The target was the large ribosomal subunit protein eL30 from Sulfurisphaera tokodaii, with the sequence: MAEVTGFESELKTLLRTGKVVFGSKKTIKMVKTGKVKMVIIASTLRQDLKDDILAYAKISNIPVYQYNGSAYELGTLCGKPFMISTIGVIDPGESRLLEEIKEGAQ

The starting design was a helical minibinder of 81 residues, with the sequence: SEEEERAERRVRRRLVRSAVRFLREGEESEEERRRLAAEYRRLMRENAELMGDPPLPGEIARYADEMLASLARAEEEAARQ

This is the structural model for those sequences.
Amino acid sequence: MAEVTGFESELKTLLRTGKVVFGSKKTIKMVKTGKVKMVIIASTLRQDLKDDILAYAKISNIPVYQYNGSAYELGTLCGKPFMISTIGVIDPGESRLLEEIKEGAQ
Amino acid sequence: SEEEERAERRVRRRLVRSAVRFLREGEESEEERRRLAAEYRRLMRENAELMGDPPLPGEIARYADEMLASLARAEEEAARQ
Repeated sequence: MAEVTGFESELKTLLRTGKVVFGSKKTIKMVKTGKVKMVIIASTLRQDLKDDILAYAKISNIPVYQYNGSAYELGTLCGKPFMISTIGVIDPGESRLLEEIKEGAQ
Repeated sequence: SEEEERAERRVRRRLVRSAVRFLREGEESEEERRRLAAEYRRLMRENAELMGDPPLPGEIARYADEMLASLARAEEEAARQ
């Protein structure tokens, strides 16, 4: 799959102008309620949680972006002093991240 | 729930404070640095459990060390600006 060019920049725009939730538990809960537009997962997310997220996202027709970096790297990109393995995007705001992922999916 | 949200905010505030203490106070001695890093590790584990992402055994120490090192590098670069 093609990487999203400028992912770091679009992620920062997403956090500044949009709405997200952090964590696999909260993300799965919100996917089930239909409030999530896309999911971002770190490469180090436990396989059982990844399988659950992919299954629920497929049922809800929600794209999932698999970020190449670890939960540490994703947390750092978000400016947090804790690891982040999963991000549920509620409102993409001004970020083009969702659009770029859809364009990369064929 | 409200109670879960309150717990998450409390742990995250303690994590931020713990990281700041490690960066500011951990230079005084190696023993103090280890103590502060251990506190940060405990809080990181607690936060991961609240988020539903408990790490595998042995991962928490590595993840904590990498995060503290990353924060220290970022602070050092900012100080040079």

The site on the target combined charged and nonpolar surfaces. Phe22 and Gly23 led into a basic helix bearing Ser24, Lys25, Lys26 and Lys29. Another helix presented Ala71, Tyr72 and Thr76, and loops supplied Arg46 and the stretch of Lys80, Pro81, Phe82, Met83, Ile84 and Ser85. All structures and outcomes described here were predictions, with no affinity measurements behind them. Each trial edited the best binder so far, termed the reference, and was compared with it. The first reference was the starting design, which could not be placed reliably on the target.

Trial 1 put methionine in place of Ser1, isoleucine in place of Ala48 and leucine in place of Ala64, and came out behind in the prediction. The edits added nonpolar bulk at the binder's N-terminus and in helices 2 and 3. Neither design docked convincingly, so no contacts could explain the difference.

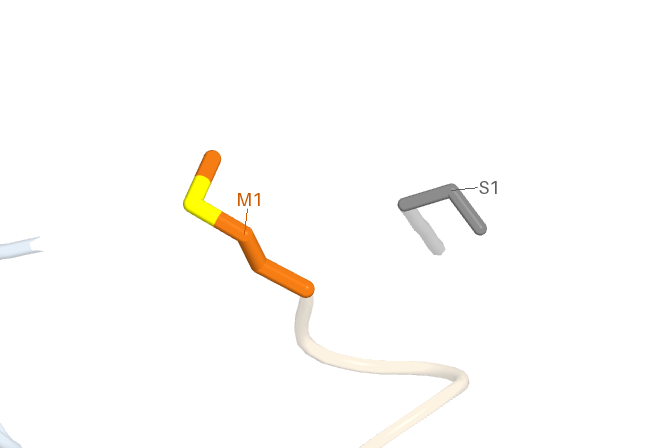
Methionine in place of Ser1, with the old binder laid onto the new pose; old side chains are gray, new ones orange and target residues blue, though none is near enough to appear here. These views use one predicted model apiece and draw its polar contacts as dashes; only those that persist from model to model count as bonds in the text.

Trial 2 introduced glutamine in place of Asn47, leucine in place of Tyr63 and phenylalanine in place of Met67. The result was a large predicted gain, and this design became the reference. A defined interface appeared, in which Gln47 on binder helix 2 lay against target Phe82 and Met83 and hydrogen-bonded to the Met83 backbone. On helix 3, Leu63 met target Tyr72, while Phe67 covered target Tyr72, Lys80 and Pro81. Glutamine's extra methylene may have brought its amide within reach of the loop, but the credit could not be divided among the edits.

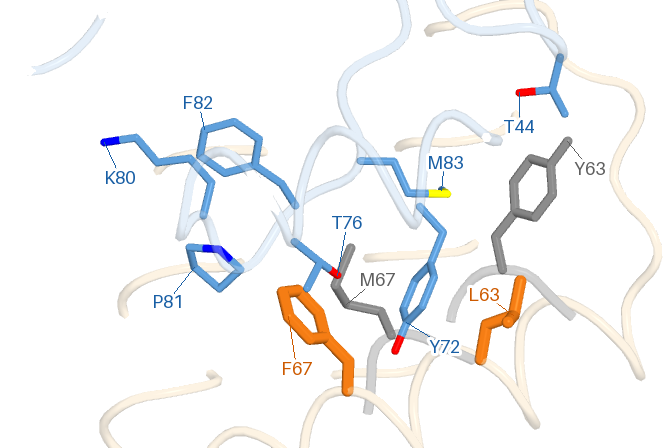
Phenylalanine in place of Met67 and leucine in place of Tyr63, with target Tyr72, Lys80 and Pro81.

In trial 3, lysine in place of Arg12, valine in place of Leu63 and glutamate in place of Phe67 were computed to be strongly unfavorable. Binder Arg12, on helix 1, had rested on target Phe82, and the other two on target Tyr72; the variant had no dependable placement. A carboxylate on the largely nonpolar surface around target Tyr72 and Pro81 was one plausible cause.

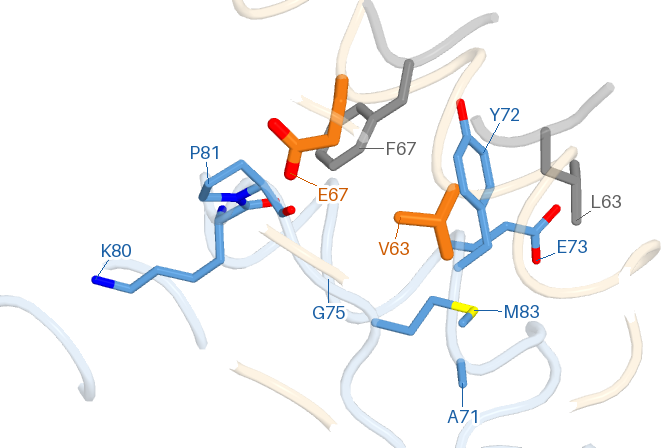
Glutamate in place of Phe67 and valine in place of Leu63, overlaid on the earlier pose beside target Tyr72, Glu73 and Pro81.

Trial 4 made a single edit, glutamate in place of Arg9, which was predicted to be helpful and was carried forward. The arginine, on binder helix 1, had held a positive charge close to target Lys26. The glutamate only grazed that lysine, so relief of repulsion seemed a likelier explanation than a strong new attraction. Binder Arg12 also acquired a hydrogen bond to the backbone of target Phe22.

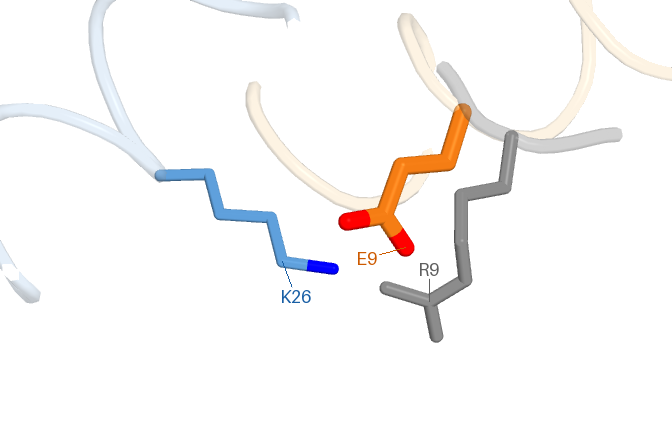
Glutamate in place of Arg9, with target Lys26.

Trial 5 combined lysine in place of Glu9, glutamate in place of Arg12 and tyrosine in place of Gln47, for a large predicted loss. No reliable complex remained. The edits restored a positive charge near target Lys26 and removed the side chains that had bonded to the backbone of target Phe22 and Met83, and any of these changes could have contributed.

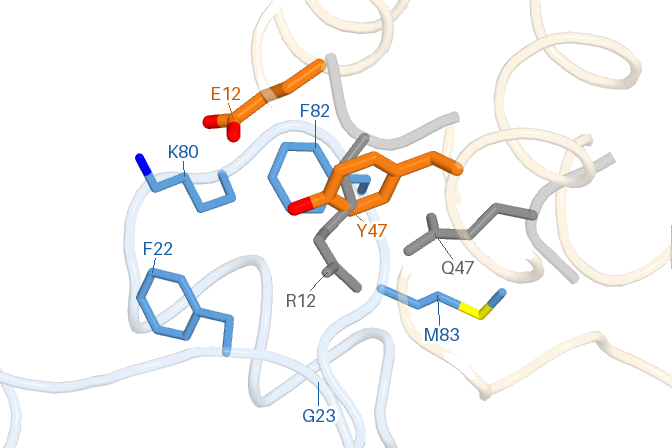
Glutamate in place of Arg12 and tyrosine in place of Gln47, with target Phe22, Phe82 and Met83.

With aspartate in place of Ser1, tyrosine in place of Glu5, phenylalanine in place of Gln47 and tyrosine in place of Met51, trial 6 came out far behind in the prediction. In the reference, Ser1 had brushed target Lys25, Glu5 had formed a salt bridge with target Lys29, and Met51 had lain against target Met83 and Ser85. The variant's position was uncertain, perhaps because the new rings could reproduce neither that salt bridge nor the hydrogen bond of binder Gln47.

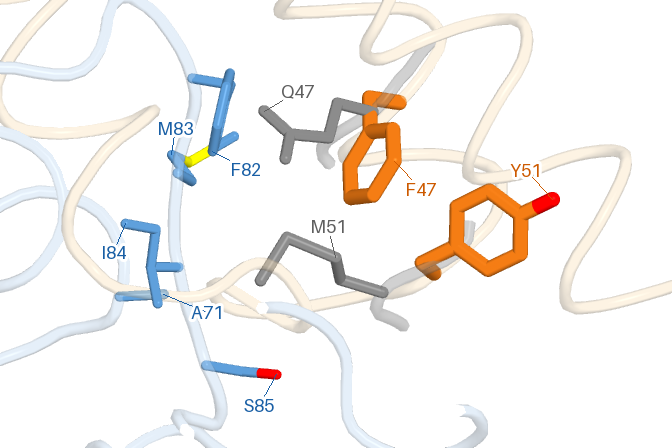
Tyrosine in place of Met51 and phenylalanine in place of Gln47, overlaid on the earlier pose near target Phe82, Met83 and Ser85.

Arginine in place of Phe67, the sole edit of trial 7, was predicted to be very harmful. The ring had spanned target Tyr72, Gly75, Thr76 and Pro81, and with arginine the binder no longer docked convincingly. Together with the glutamate of trial 3, this suggested that the patch was ill suited to a charge of either sign.

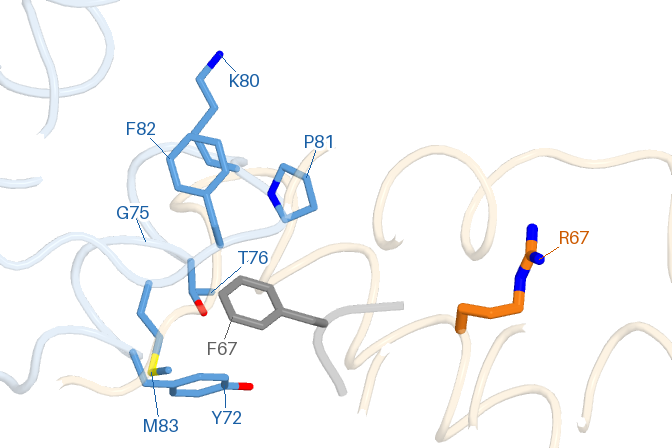
Arginine in place of Phe67, overlaid on the earlier pose among target Tyr72, Gly75, Thr76 and Pro81.

Trial 8 tested valine in place of Met44, arginine in place of Gln47 and tryptophan in place of Leu63, a set computed to be highly unfavorable. Binder Met44 and Gln47 had both contacted target Met83, and Leu63 had met target Tyr72. The variant lacked a defined interface. Valine may have been too short, or the other replacements too bulky, for the space between the proteins.

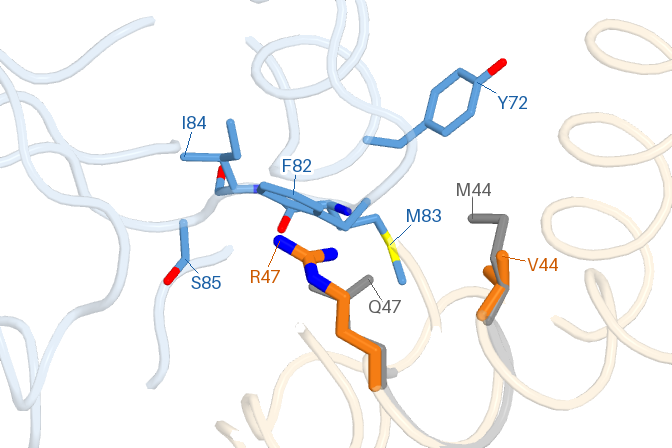
Arginine in place of Gln47 and valine in place of Met44, overlaid on the earlier pose with target Tyr72, Phe82 and Met83.

In trial 9, methionine in place of Glu4, isoleucine in place of Val16 and isoleucine in place of Phe67 brought a large predicted loss. Binder Glu4 had made a salt bridge with target Lys25, and Val16 had sat against target Pro81 and Phe82. The variant could not be positioned reliably. Positions 16 and 67 stayed nonpolar, so the lost charge pair or the altered side-chain shapes were possible causes.

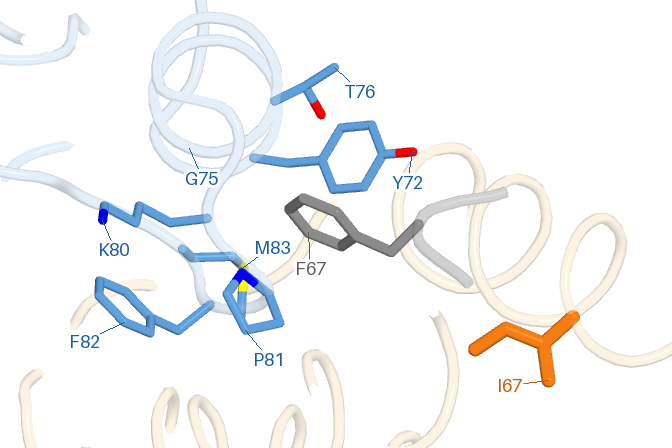
Isoleucine in place of Phe67, overlaid on the earlier pose with target Tyr72, Thr76 and Pro81.

Trial 10 put isoleucine in place of Leu15, aspartate in place of Gly52 and phenylalanine in place of Glu66, and fell behind in the prediction. Asp52, in a binder loop, formed salt bridges with target Lys25 and Arg46, where glycine had scarcely reached Arg46. Binder Ile15 touched target Pro81 as well as Phe82. Against this, position 66 exchanged a hydrogen bond to target Tyr72 for nonpolar contact, while binder Met51 and Phe67 parted from target Ser85 and Gly75, respectively. The contacts did not clearly explain the outcome, and new salt bridges were evidently no guarantee of improvement.

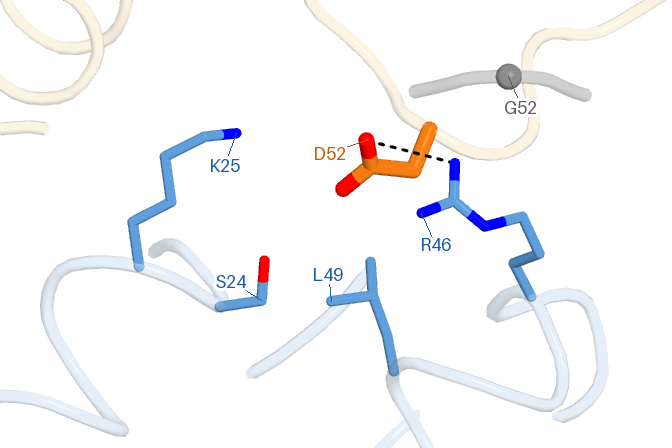
Aspartate in place of Gly52, with target Ser24, Lys25, Arg46 and Leu49.

Trial 11 brought together alanine in place of Val11, glutamine in place of Arg12, glutamate in place of Arg17 and tyrosine in place of Glu77. The set was computed to be favorable and entered the reference. Of these positions only 12 engaged the target steadily, and glutamine kept both the hydrogen bond to the target Phe22 backbone and the contact with target Phe82. Nearby, binder Glu8 gave up a salt bridge with target Lys25, settled against target Gly23 and bonded to the backbone and side chain of target Ser24. Binder Met51 lost target Ser85, and binder Glu66 lost its bond to target Tyr72. A less positive helix 1 may have suited the basic site, although no edit was isolated.

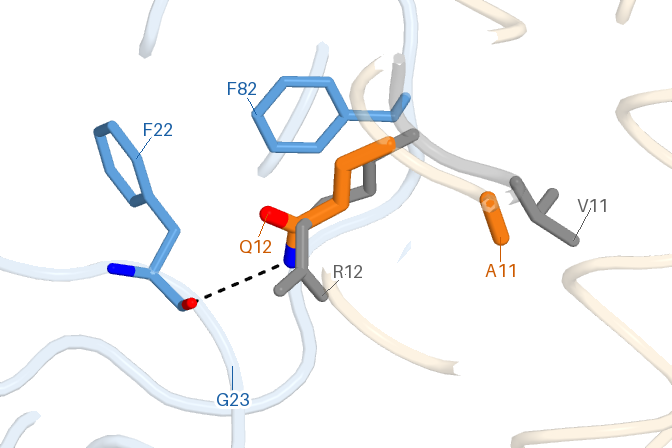
Glutamine in place of Arg12 and alanine in place of Val11, with target Phe22, Gly23 and Phe82.

Valine in place of Leu15, glycine in place of Ala19, aspartate in place of Ala48 and isoleucine in place of Leu63 made up trial 12, which was predicted to be severely harmful. The original residues had touched target Phe82, Pro81, Met83 (only lightly) and Tyr72, respectively, and no trustworthy arrangement survived their replacement. Each new residue was a poorer helix former than the old, so the edits may have weakened the helices as well as their fit to the target.

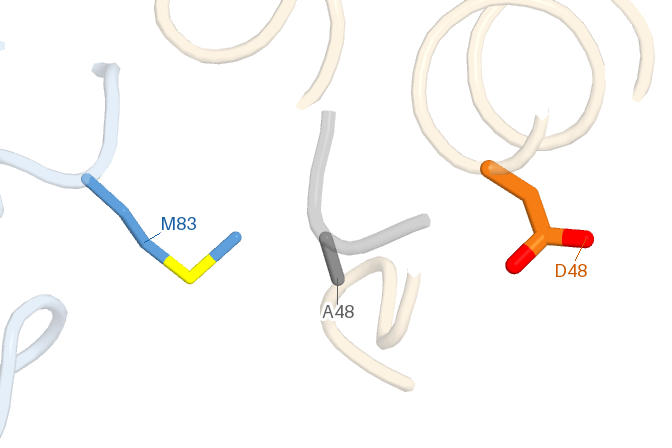
Aspartate in place of Ala48, overlaid on the earlier pose beside target Met83.

Trial 13 used glutamate in place of Arg10, isoleucine in place of Val20 and alanine in place of Glu32, and the predicted loss was large. None of these residues in binder helices 1 and 2 had made lasting contact with the target, yet the docking became uncertain. The contacts offered no explanation; an effect on the binder's own fold was possible.

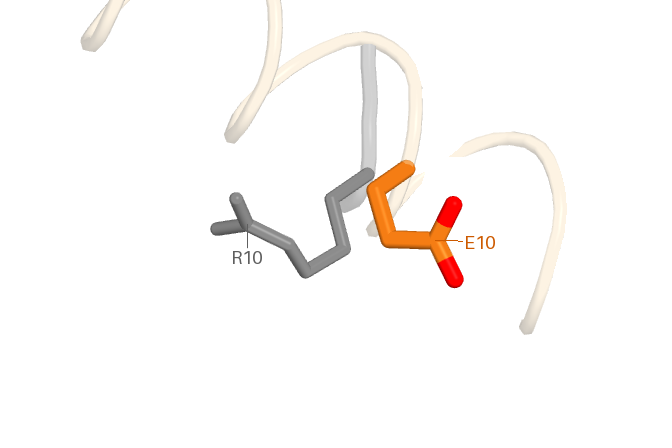
Glutamate in place of Arg10, overlaid on the earlier pose, with no target residue near enough to draw.

Trial 14 introduced leucine in place of Ala11, methionine in place of Phe67 and glutamine in place of Arg80. It came out ahead in the prediction and became the reference. Binder positions 11 and 80 had no persistent target contact before or after. Met67 retained the contacts with target Tyr72 and Pro81, dropped those with target Thr76 and Lys80, and hydrogen-bonded to Tyr72 through its own backbone. Binder Leu71 now reached target Pro81, while binder Glu8 lost its bond to the target Ser24 side chain. The flexible methionine may have let helix 3 seat itself better.

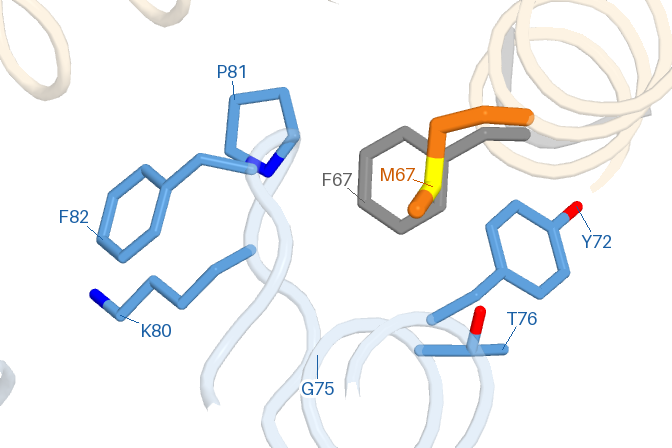
Methionine in place of Phe67, with target Tyr72, Thr76, Lys80 and Pro81.

Trial 15 reversed one of those edits, with phenylalanine in place of Met67, and was computed to be strongly unfavorable. The ring recovered target Thr76 and Lys80, but the bond from its backbone to target Tyr72 disappeared. In this background, therefore, methionine was preferred despite its narrower footprint, possibly because it allowed that bond. The predicted gain of trial 2 may thus have owed more to the edits at positions 47 and 63.

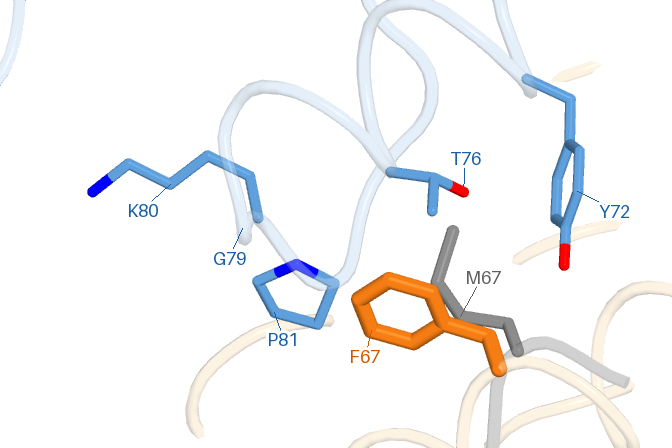
Phenylalanine in place of Met67, with target Tyr72, Thr76, Lys80 and Pro81.

In trial 16, tyrosine in place of Gln47 alone produced a large predicted loss. Tyrosine still lay on target Phe82 and Met83 but made no hydrogen bond to the Met83 backbone. The effects spread: binder Met67 and Leu71 gained contact with target Phe82 and Gly79, whereas binder Glu4, Glu5 and Glu8 ceased to pack against target Lys25, Lys26 and Gly23, respectively. Glutamine thus appeared to supply both a backbone anchor and a size that kept helix 1 seated, consistent with the earlier sets that had replaced it.

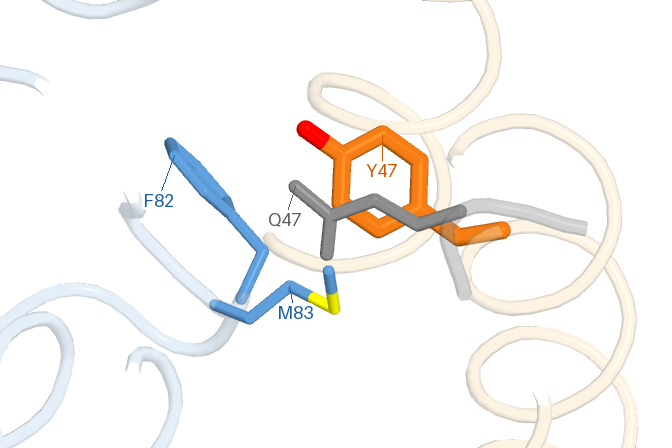
Tyrosine in place of Gln47, with target Phe82 and Met83.

Alanine in place of Glu32, tested alone in trial 17, was predicted to be harmless but of no clear benefit, and the reference was retained. Neither side chain at this helix 2 position engaged the target steadily, although binder Met67 picked up contact with target Thr76. The outcome of trial 13 therefore more probably arose from position 10 or 20, with the caveat that the background had since changed.

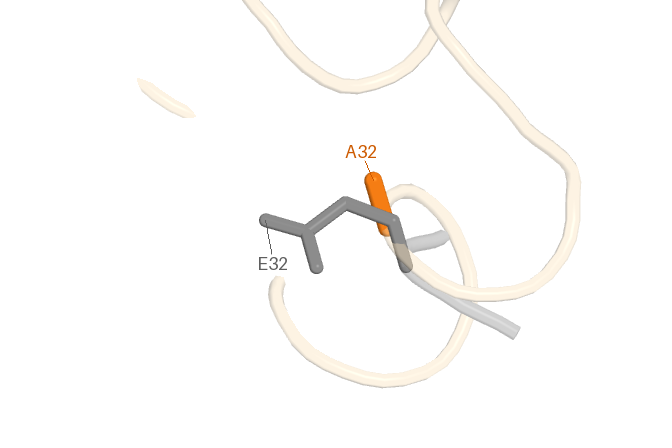
Alanine in place of Glu32, with no target residue near enough to draw.

Trial 18 put aspartate in place of both Glu4 and Glu8, histidine in place of Leu15 and valine in place of Leu63, and finished far behind in the prediction. Binder Glu4 had paired with target Lys25, and Glu8 had bonded to the backbone of target Ser24 and Lys25. The variant had no credible placement. Aspartate preserved the charge but may have lacked the reach, and the leucines facing target Phe82 and Tyr72 were lost at the same time.

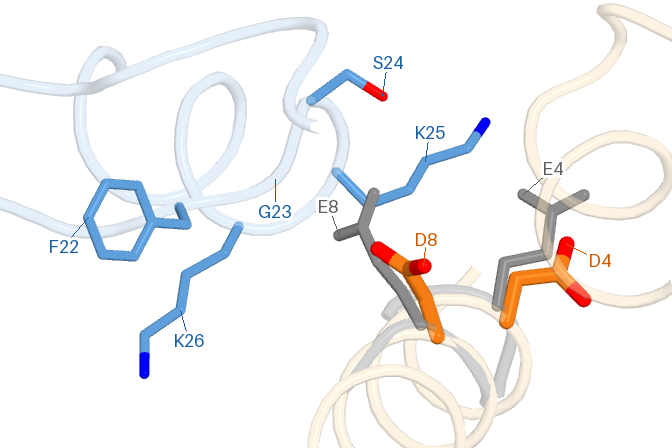
Aspartate in place of Glu8 and of Glu4, overlaid on the earlier pose with target Gly23, Ser24 and Lys25.

Trial 19 combined isoleucine in place of Ala48, phenylalanine in place of Leu63, glycine in place of Met67 and alanine in place of Leu71, and was predicted to be very harmful. Binder Ile48 made fuller contact with target Met83, Phe63 stayed on target Tyr72, and Glu66 regained its bond to that tyrosine. However, the binder's backbone bonds to target Tyr72 vanished, Gly67 hardly reached it, and binder Ala71 no longer met target Pro81. On helix 1, Glu8 lost its packing against target Lys25 and Gln12 its bond to target Phe22. Stripping nonpolar side chains from helix 3 may have unsettled the whole interface.

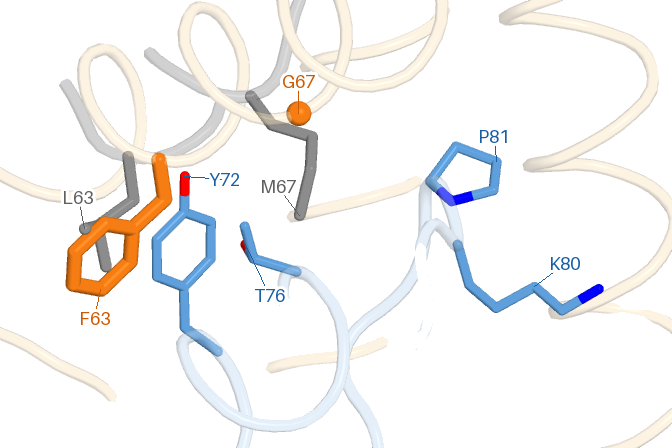
Glycine in place of Met67 and phenylalanine in place of Leu63, with target Tyr72, Thr76 and Pro81.

The best design overall was that of trial 14, which stood far ahead of the start in the prediction and had a confidently modelled interface. It carried Glu9, Leu11, Gln12, Glu17, Gln47, Leu63, Tyr77 and Gln80, with position 67 returned to its original methionine.

Its sequence was: SEEEERAEERLQRRLVESAVRFLREGEESEEERRRLAAEYRRLMREQAELMGDPPLPGEIARLADEMLASLARAEEYAAQQ

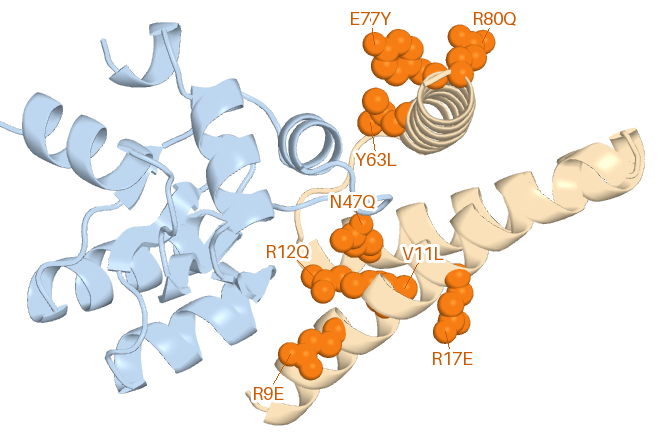
The whole final complex, with the target pale blue, the binder pale orange and the side chains that differ from the start as orange spheres.

The predictions favored a binder that met the target's basic helix with acidic side chains. Binder Glu4, Glu5 and Glu9 formed salt bridges with target Lys25, Lys29 and Lys26, respectively. They also favored polar groups long enough to reach the target backbone: binder Glu8 at Ser24 and Lys25, Gln12 at Phe22, and Gln47 at Met83. The remaining surface called for mostly nonpolar partners. Binder Leu15, Val16, Ala19, Tyr40 and Leu71 gathered around target Pro81 and Phe82, with Tyr40 also bonding to the proline backbone. Binder Met44 and Met51 covered target Met83, while Leu63 and Met67 held target Tyr72 through both side chain and backbone.

The firmest preferences, supported by single edits, were glutamate over arginine at binder position 9, glutamine over tyrosine at 47, and an uncharged side chain at 67, with methionine preferred to phenylalanine in the final background. The predictions accordingly argued against positive charge beside target Lys26, charge on the target's Tyr72 and Pro81 patch, and rings that cost a backbone hydrogen bond. Less certainly, because the edits came in groups, they disfavored shortening the interface glutamates, trimming the nonpolar contacts, and replacing binder Leu63 with a β-branched or aromatic residue.